The target is large ribosomal subunit protein bL9 from Candidatus Kaiserbacteria, or possibly one domain of it.

Target sequence: MMKVILLRDVAKLGKRFEILQVADGFALNKLIPQGLAEAGTPENVKKIMARKDKQAIDSSSQLEEFLATCVALKDITITLAVEANEQQHLFKAIKEVDIAKALAEAGHPINADLIKLVEPIKALGLYEINLQLADMTEQVKLEVVKK

Starting nanobody, numbered sequentially along its chain, as is the target: QVQLVESGGGLVQAGDSLRLSCAASGRFFSYFNYGWFRQALGKEREFVAVIRYKGDSTYYTDSVKGRFTISRDNAKNTVYLQMNSLKPEDTAVYYCARASLSPDYPPLYPGEYAYWGQGTQVTVSS

Here is the predicted structure of the unmutated complex.
Amino acid sequence: MMKVILLRDVAKLGKRFEILQVADGFALNKLIPQGLAEAGTPENVKKIMARKDKQAIDSSSQLEEFLATCVALKDITITLAVEANEQQHLFKAIKEVDIAKALAEAGHPINADLIKLVEPIKALGLYEINLQLADMTEQVKLEVVKK
Amino acid sequence: QVQLVESGGGLVQAGDSLRLSCAASGRFFSYFNYGWFRQALGKEREFVAVIRYKGDSTYYTDSVKGRFTISRDNAKNTVYLQMNSLKPEDTAVYYCARASLSPDYPPLYPGEYAYWGQGTQVTVSS
Repeated sequence: MMKVILLRDVAKLGKRFEILQVADGFALNKLIPQGLAEAGTPENVKKIMARKDKQAIDSSSQLEEFLATCVALKDITITLAVEANEQQHLFKAIKEVDIAKALAEAGHPINADLIKLVEPIKALGLYEINLQLADMTEQVKLEVVKK
Repeated sequence: QVQLVESGGGLVQAGDSLRLSCAASGRFFSYFNYGWFRQALGKEREFVAVIRYKGDSTYYTDSVKGRFTISRDNAKNTVYLQMNSLKPEDTAVYYCARASLSPDYPPLYPGEYAYWGQGTQVTVSS
């Protein structure tokens, strides 16, 4: 048995950067030559563990920031002023990045990837916008008004 | 900043029960997964149990299944580990930890936890 670090997902074996004990022949004759793994030396293992520790802290901070943003936005409506015709249709549809920009300008920066639109917004009006991190979904109110 | 403070450890006889408590400070207690780990003298820290925020689902290491129960009280920001039918091999320092990961999978490894308590000693004599 020897320790290896996977360099990519390997079906029925493990995920990228997972540290596994495998048969010596399997590691030396298949995984390592095919670029699917590297040797799990003490130095390589320590490096991967330090990376995982940092990822844990970063993920916890991201979740706390998301929740704090959702609380801050719970009772307010964010206004986005855009050009529209007399039929209240927008000349340019509003996408997630536009909403992220409006939130940031209002003092609530959030990654556009966390904004989940079913479809781009094409008309003036009041909308409930879904914010999602993992399986947590919260809503923010967006009012799209004419410039 | 999150702080986790364990209590309830002690010296007991084999077959006895103990209940460990973990008081958590900080915001959003109910939105996180919490786990118990243990470290026996001369050994690495090992997973014992985790309770997920979603549906309060629980996962246990095989050696404690049926004997230990993890639970939480969101009103008191407290996680519990009820330990029944204790054995000498359960002797360890027990740590409470808050997971940093998305709730999609139970976090079974120490590297998936961002915050740790100081630990509480459980000693089970034969």

All structures and binding outcomes described here are computational predictions, and none has been measured.

The first candidate, S100A in the nanobody's CDR3, is predicted to strengthen binding. The original serine lies against A56 and S60 of a target helix and donates a hydrogen bond to the backbone of A56, while its own backbone hydrogen-bonds with that of S60. Alanine gives up these contacts and rests against target S59 instead. Since the gain comes despite the lost hydrogen bonds, a small nonpolar side chain may simply fit this helical surface better than a hydroxyl, which must shed water to be buried. The substitution is carried forward.

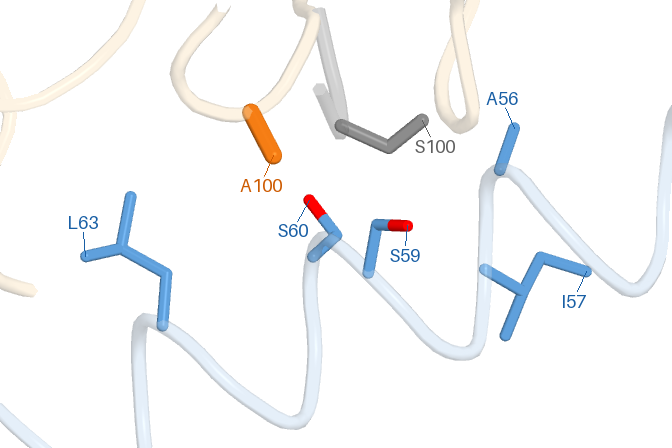
S100A beside target A56, I57, S59, S60 and L63, with the old side chain in gray, the new one in orange and the target's residues in blue. Throughout, dashed lines are the polar contacts of just the one model drawn; the discussion ignores those that don't recur across predictions.

With Y53P in CDR2, predicted binding is essentially unchanged from the best design so far. The tyrosine hydrogen-bonds to D135 in a target loop, whereas proline makes no stable contact. The binder's P103 also loses its packing against target A134 and D135. That these losses cost so little suggests that the tyrosine's hydrogen bond, which probably competes with water, contributes little here. Y53 is retained.

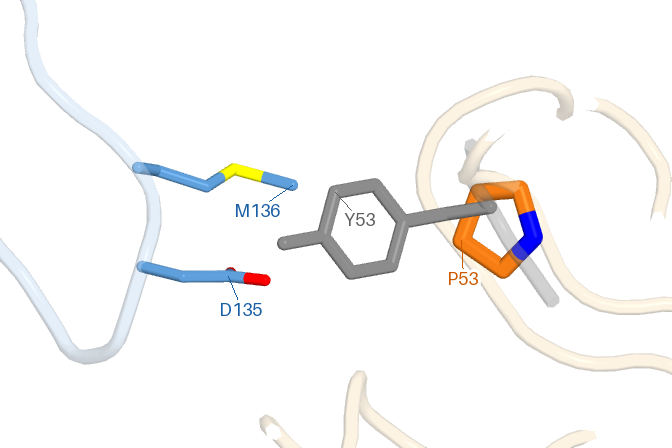
Y53P with target D135 and M136.

N33P+R52L+A100S+Y105R is predicted to weaken binding. Binder positions 33, 52 and 105 make no lasting contact with the target before or after substitution. The restored S100 regains its packing on target A56 and its hydrogen bond to that residue's backbone, while the binder's P103 leaves target A134. The result agrees with the earlier preference for alanine at position 100, although the other substitutions could act through loop shape, and their effects cannot be separated. The candidate is set aside.

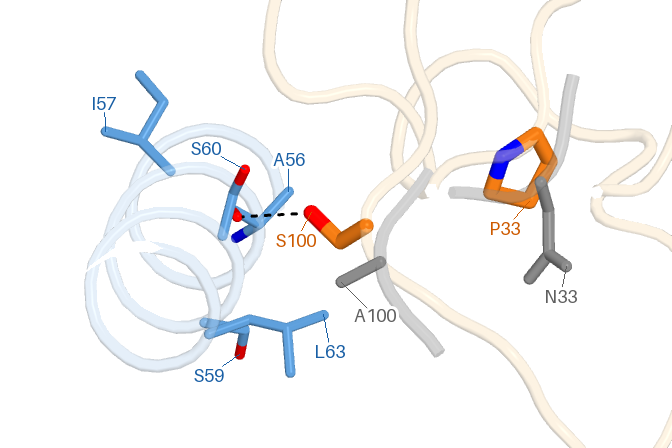
A100S and N33P with target A56, I57, S59, S60 and L63.

Y31W, in CDR1, is also expected to weaken binding. Both rings lie against target L67, on the helix, and M136, on a neighbouring strand, so the larger indole gains no new partner. The binder's P103 loses contact with target A134 and D135, but the same loss accompanies Y53P without penalty, and the contacts therefore do not fully explain the result. Tryptophan may be too bulky for this position, and the tyrosine stays.

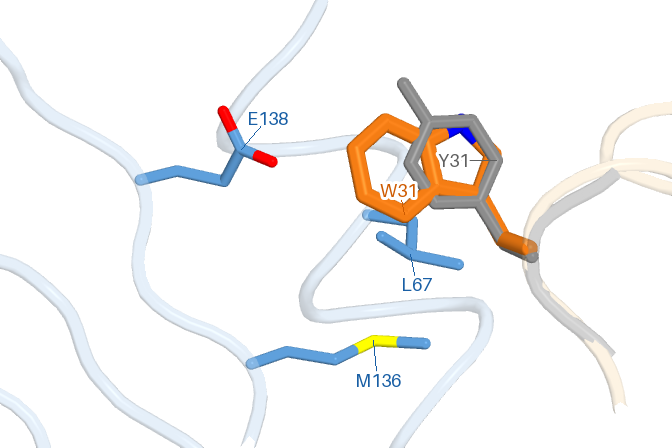
Y31W with target L67, M136 and E138.

For F32R+K54T+P103Y+G111Y, the prediction is much weaker binding. No reliable bound arrangement emerges, so only the former contacts can be described. In the best design so far, binder F32 packs against target L63 and E64, binder K54 forms a salt bridge with target D135, and binder P103 lies on target A134 and D135. The binder's G111 only grazes target K52 and A56. Placing a charge next to a leucine, removing a salt bridge and replacing glycine with a large ring are all plausible costs, but none is isolated. These substitutions are not adopted.

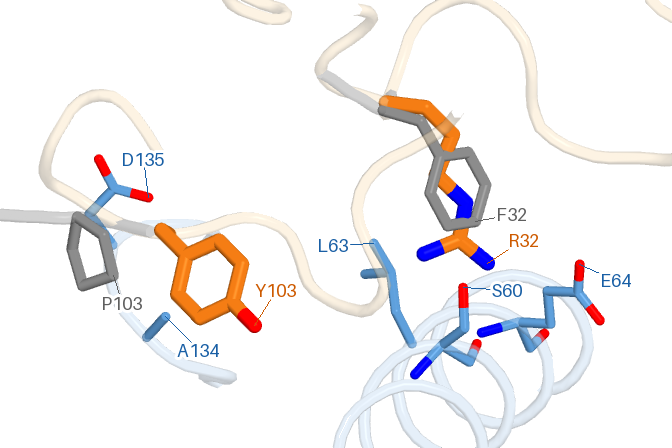
F32R and P103Y, with the variant laid onto the earlier design's pose, beside target S60, L63, E64, A134 and D135.

F28G+Y31R+F32Y+Y113F is predicted to weaken binding greatly, and it too yields no dependable model of the complex. It alters three CDR1 rings that together cover a largely hydrophobic stretch of the target: F28 on L67, A68 and V71, Y31 on L67 and M136, and F32 on L63 and E64. The binder's Y113, in CDR3, makes only marginal contact with target A56. Removing one CDR1 ring, exchanging another for a charge and adding a hydroxyl to the third probably disrupts this nonpolar cover. The design stays as it was.

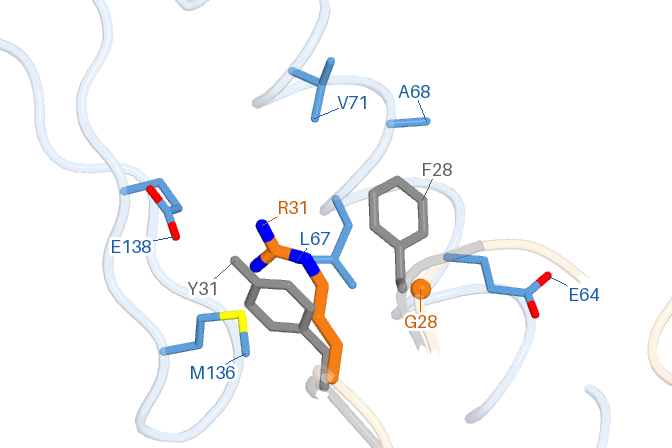
Y31R and F28G, with the variant laid onto the earlier design's pose, beside target E64, L67, A68, V71, M136 and E138.

The single substitution F28Y is predicted to weaken binding sharply. The phenylalanine lies across target L67, A68 and V71, and with tyrosine in its place the nanobody can no longer be positioned with confidence. The two side chains differ by only a hydroxyl. Because none of those three target side chains can form a hydrogen bond, a reasonable inference is that the hydroxyl lacks either a partner or room. F28 is kept.

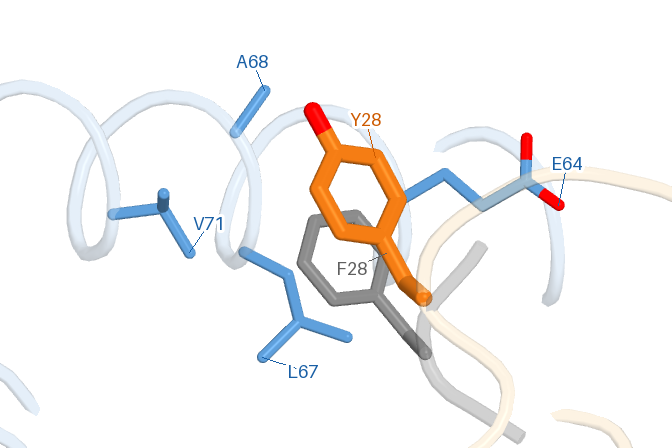
F28Y with target E64, L67, A68 and V71.

Weaker binding is predicted for Y53R+D56G+A100V+P110E, whose position on the target is likewise uncertain. The candidate removes the binder's Y53, which hydrogen-bonds to target D135, and puts a branched side chain where binder A100 meets target S59. The binder's D56 and P110 have no persistent target contacts to lose, though replacing them could change loop flexibility. Valine may crowd the helix, but it cannot be singled out among these substitutions, and none is carried forward.

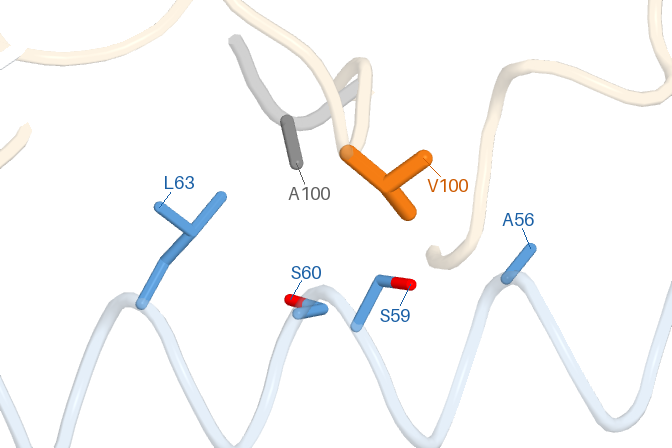
A100V with target A56, S59, S60 and L63.

P103Y on its own is predicted to strengthen binding. Tyrosine packs against the same target loop residues as proline, A134 and D135, and the informative changes occur around it. The binder's S102 gains a backbone-to-backbone hydrogen bond with target D135, the binder's D104 gains a backbone hydrogen bond to the same residue, and binder A100 now packs on target A56. Binder Y53 loses its hydrogen bond to D135.

Proline restricts the backbone, so replacing it may let CDR3 settle into a shape that pairs with the target loop. The earlier combination containing P103Y thus appears to owe its predicted loss to the accompanying substitutions, alone or together with the tyrosine. The best design so far now carries S100A+P103Y.

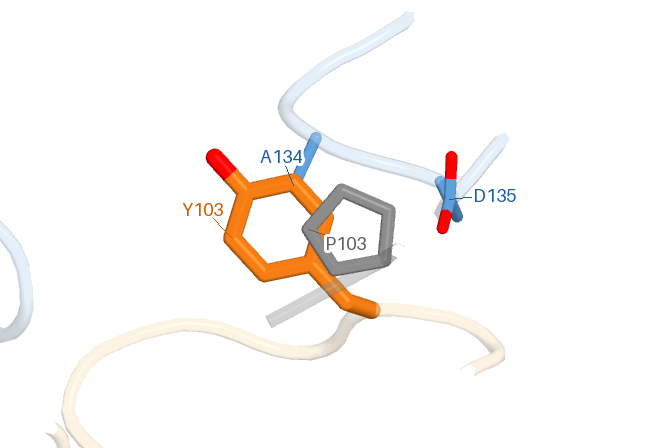
P103Y with target A134 and D135.

F32P+L101E+Y103G+G111K is expected to weaken binding severely, and it produces no trustworthy bound structure. Beforehand, binder F32 packs on target L63 and L67, binder L101 on target S59, and binder Y103 on target A134 and D135, while binder G111 brushes target A56. The candidate therefore removes packing side chains from both the helix and the loop, and introduces two charges. Any of these could contribute, as could the altered backbone preferences of proline and glycine. It is not taken further.

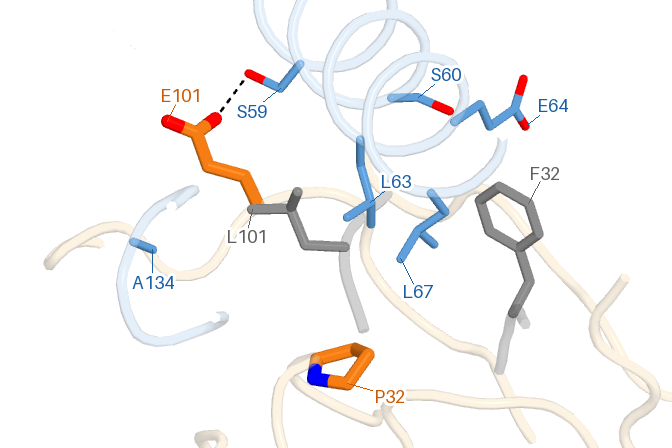
L101E and F32P with target S59, S60, L63, E64, L67 and A134.

F28L brings a large predicted weakening of binding. Leucine keeps the position hydrophobic, yet the packing of phenylalanine on target L67, A68 and V71 gives way to a complex that cannot be modelled reliably. Taken with F28Y, this suggests that neither hydrophobicity nor aromaticity alone is sufficient. The patch seems to suit a flat, wholly nonpolar ring of phenylalanine's size, and F28 again remains.

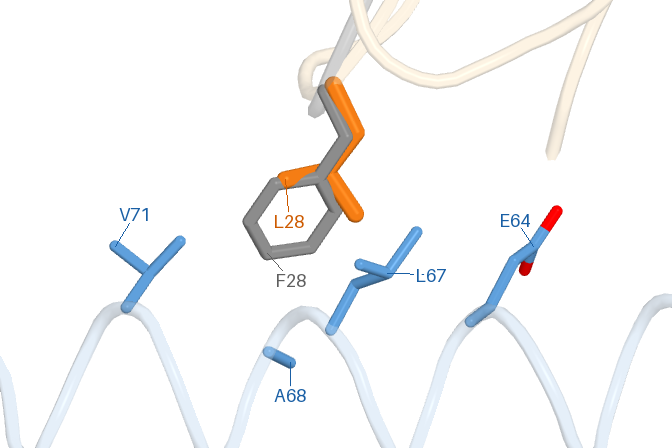
F28L with target E64, L67, A68 and V71.

Y31K+S102V+Y103P+D104F is predicted to weaken binding substantially. The binder's K31 keeps contact with target L67 and forms a salt bridge with target E138, but it no longer packs on M136. In CDR3, V102 only skims target A134 and D135, and the restored P103 scarcely reaches D135. Binder F104 still packs on D135, and it removes the close approach of two negative charges. However, the backbone hydrogen bonds from positions 102 and 104 both disappear. The apparent electrostatic gains do not rescue the candidate, perhaps because the fit of the CDR3 backbone matters more, and it is discarded.

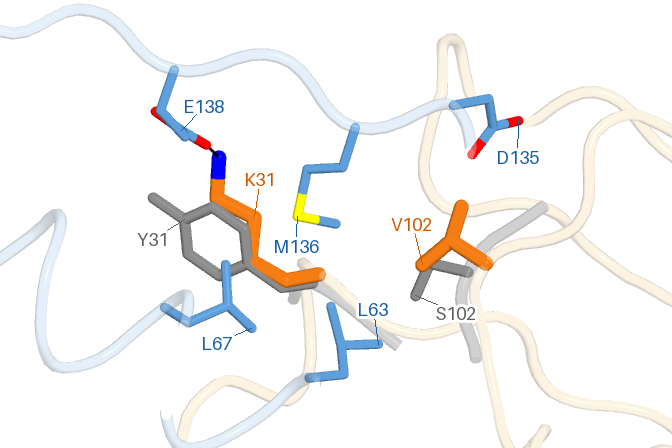
Y31K and S102V with target L63, L67, D135, M136 and E138.

With A100L, binding is predicted to be far weaker. Alanine sits against target A56, whereas the leucine variant has no well-defined placement on the target. Alanine is now favored over both the more polar serine and the larger leucine, and valine appears only in a combination predicted to weaken binding. The simplest reading is that CDR3 runs close to the helix here and leaves room for little more than a methyl group. A100 is retained.

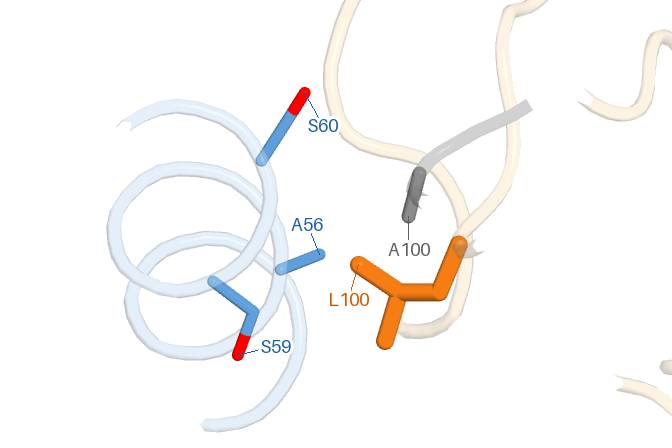
A100L with target A56, S59 and S60.

Y31H+N33S+R52L+Y53F is predicted to strengthen binding. The binder's H31 preserves the packing of tyrosine on target L67 and M136 with a smaller ring. At binder position 53, tyrosine packs on target M136 alone, whereas phenylalanine reaches both D135 and M136. Binder Y103 meanwhile loses contact with D135. Positions 33 and 52 of the binder make no sustained target contact in either design, so any effect is probably indirect. A closer fit of the two rings around M136 is plausible, but no substitution can be credited individually. All four join the best design so far.

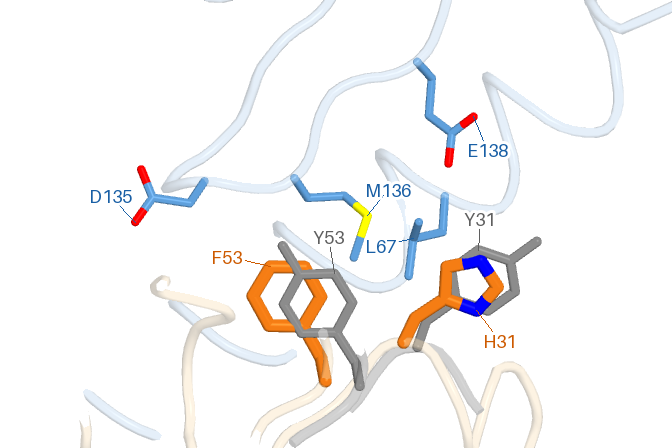
Y31H and Y53F with target L67, D135, M136 and E138.

A large weakening of binding is predicted for Y113N in CDR3. Tyrosine and asparagine both make only slight contact with target A56, so direct contacts do not account for the outcome. The nanobody does, however, shift its position on the target. The ring may support the conformation of CDR3 from within the binder, which would make it important despite its small share of the interface. Y113 stays.

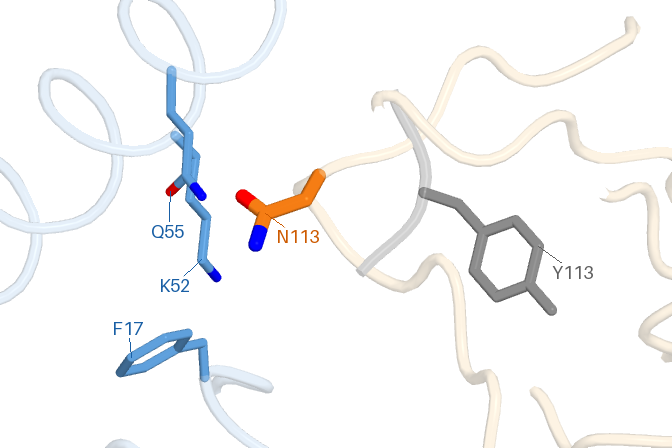
Y113N, with the old binder laid onto the new pose, beside target F17, K52 and Q55.

F53D is predicted to weaken binding greatly. Phenylalanine packs on target D135 and M136, while aspartate hardly reaches M136. The losses extend to the other loops: binder H31 leaves target M136, binder S102 loses its backbone hydrogen bond with target D135, and binder Y103 leaves target A134. Since proline is tolerated at position 53 in an earlier design, loss of the ring alone is an incomplete explanation. More likely, a negative charge near D135 is repelled and unsettles the neighbouring contacts. F53 is kept.

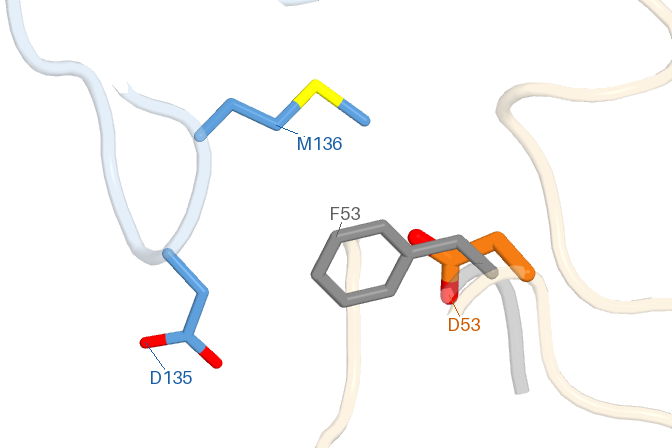
F53D with target D135 and M136.

The best design overall carries Y31H+N33S+R52L+Y53F+S100A+P103Y. It is predicted to bind much more strongly than the starting nanobody, and its interface is modelled with moderate confidence.

Final sequence: QVQLVESGGGLVQAGDSLRLSCAASGRFFSHFSYGWFRQALGKEREFVAVILFKGDSTYYTDSVKGRFTISRDNAKNTVYLQMNSLKPEDTAVYYCARAALSYDYPPLYPGEYAYWGQGTQVTVSS

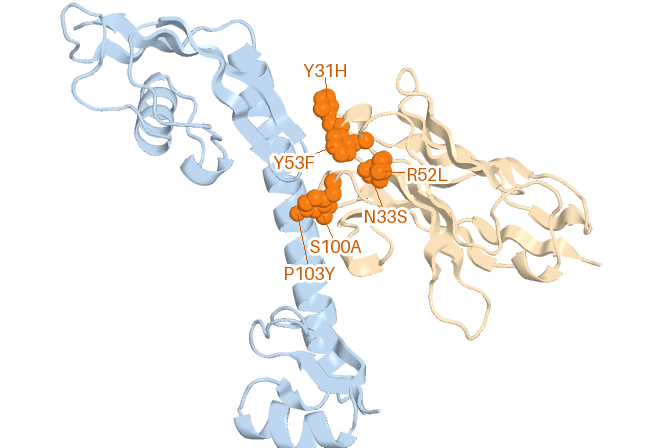
The whole final complex, with the target in pale blue, the binder in pale orange and the side chains that differ from the start as orange spheres.

Against this target, the predictions favor a binder that covers the helix from A56 to V71 while also engaging A134, D135 and M136. On the helix, the clearest preferences are phenylalanine at binder position 28, against target L67, A68 and V71, and alanine at position 100, against target A56. Binder F32 covers target L63, E64 and L67, although it is varied only in combinations. Binder R98 hydrogen-bonds to target S60 and forms a salt bridge with E64, and binder A114 packs on target A56 and I57, but neither is tested by substitution.

Around target M136, the favored design places a compact histidine ring at binder position 31 and an uncharged phenylalanine at 53. Tyrosine is preferred to proline at 103, where it accompanies backbone hydrogen bonds from binder S102 and D104 to target D135, and Y113 is worth keeping despite its minimal contact. The predictions disfavor tyrosine or leucine at 28, tryptophan at 31, a negative charge at 53, a hydroxyl or a bulky side chain at 100, and asparagine at 113.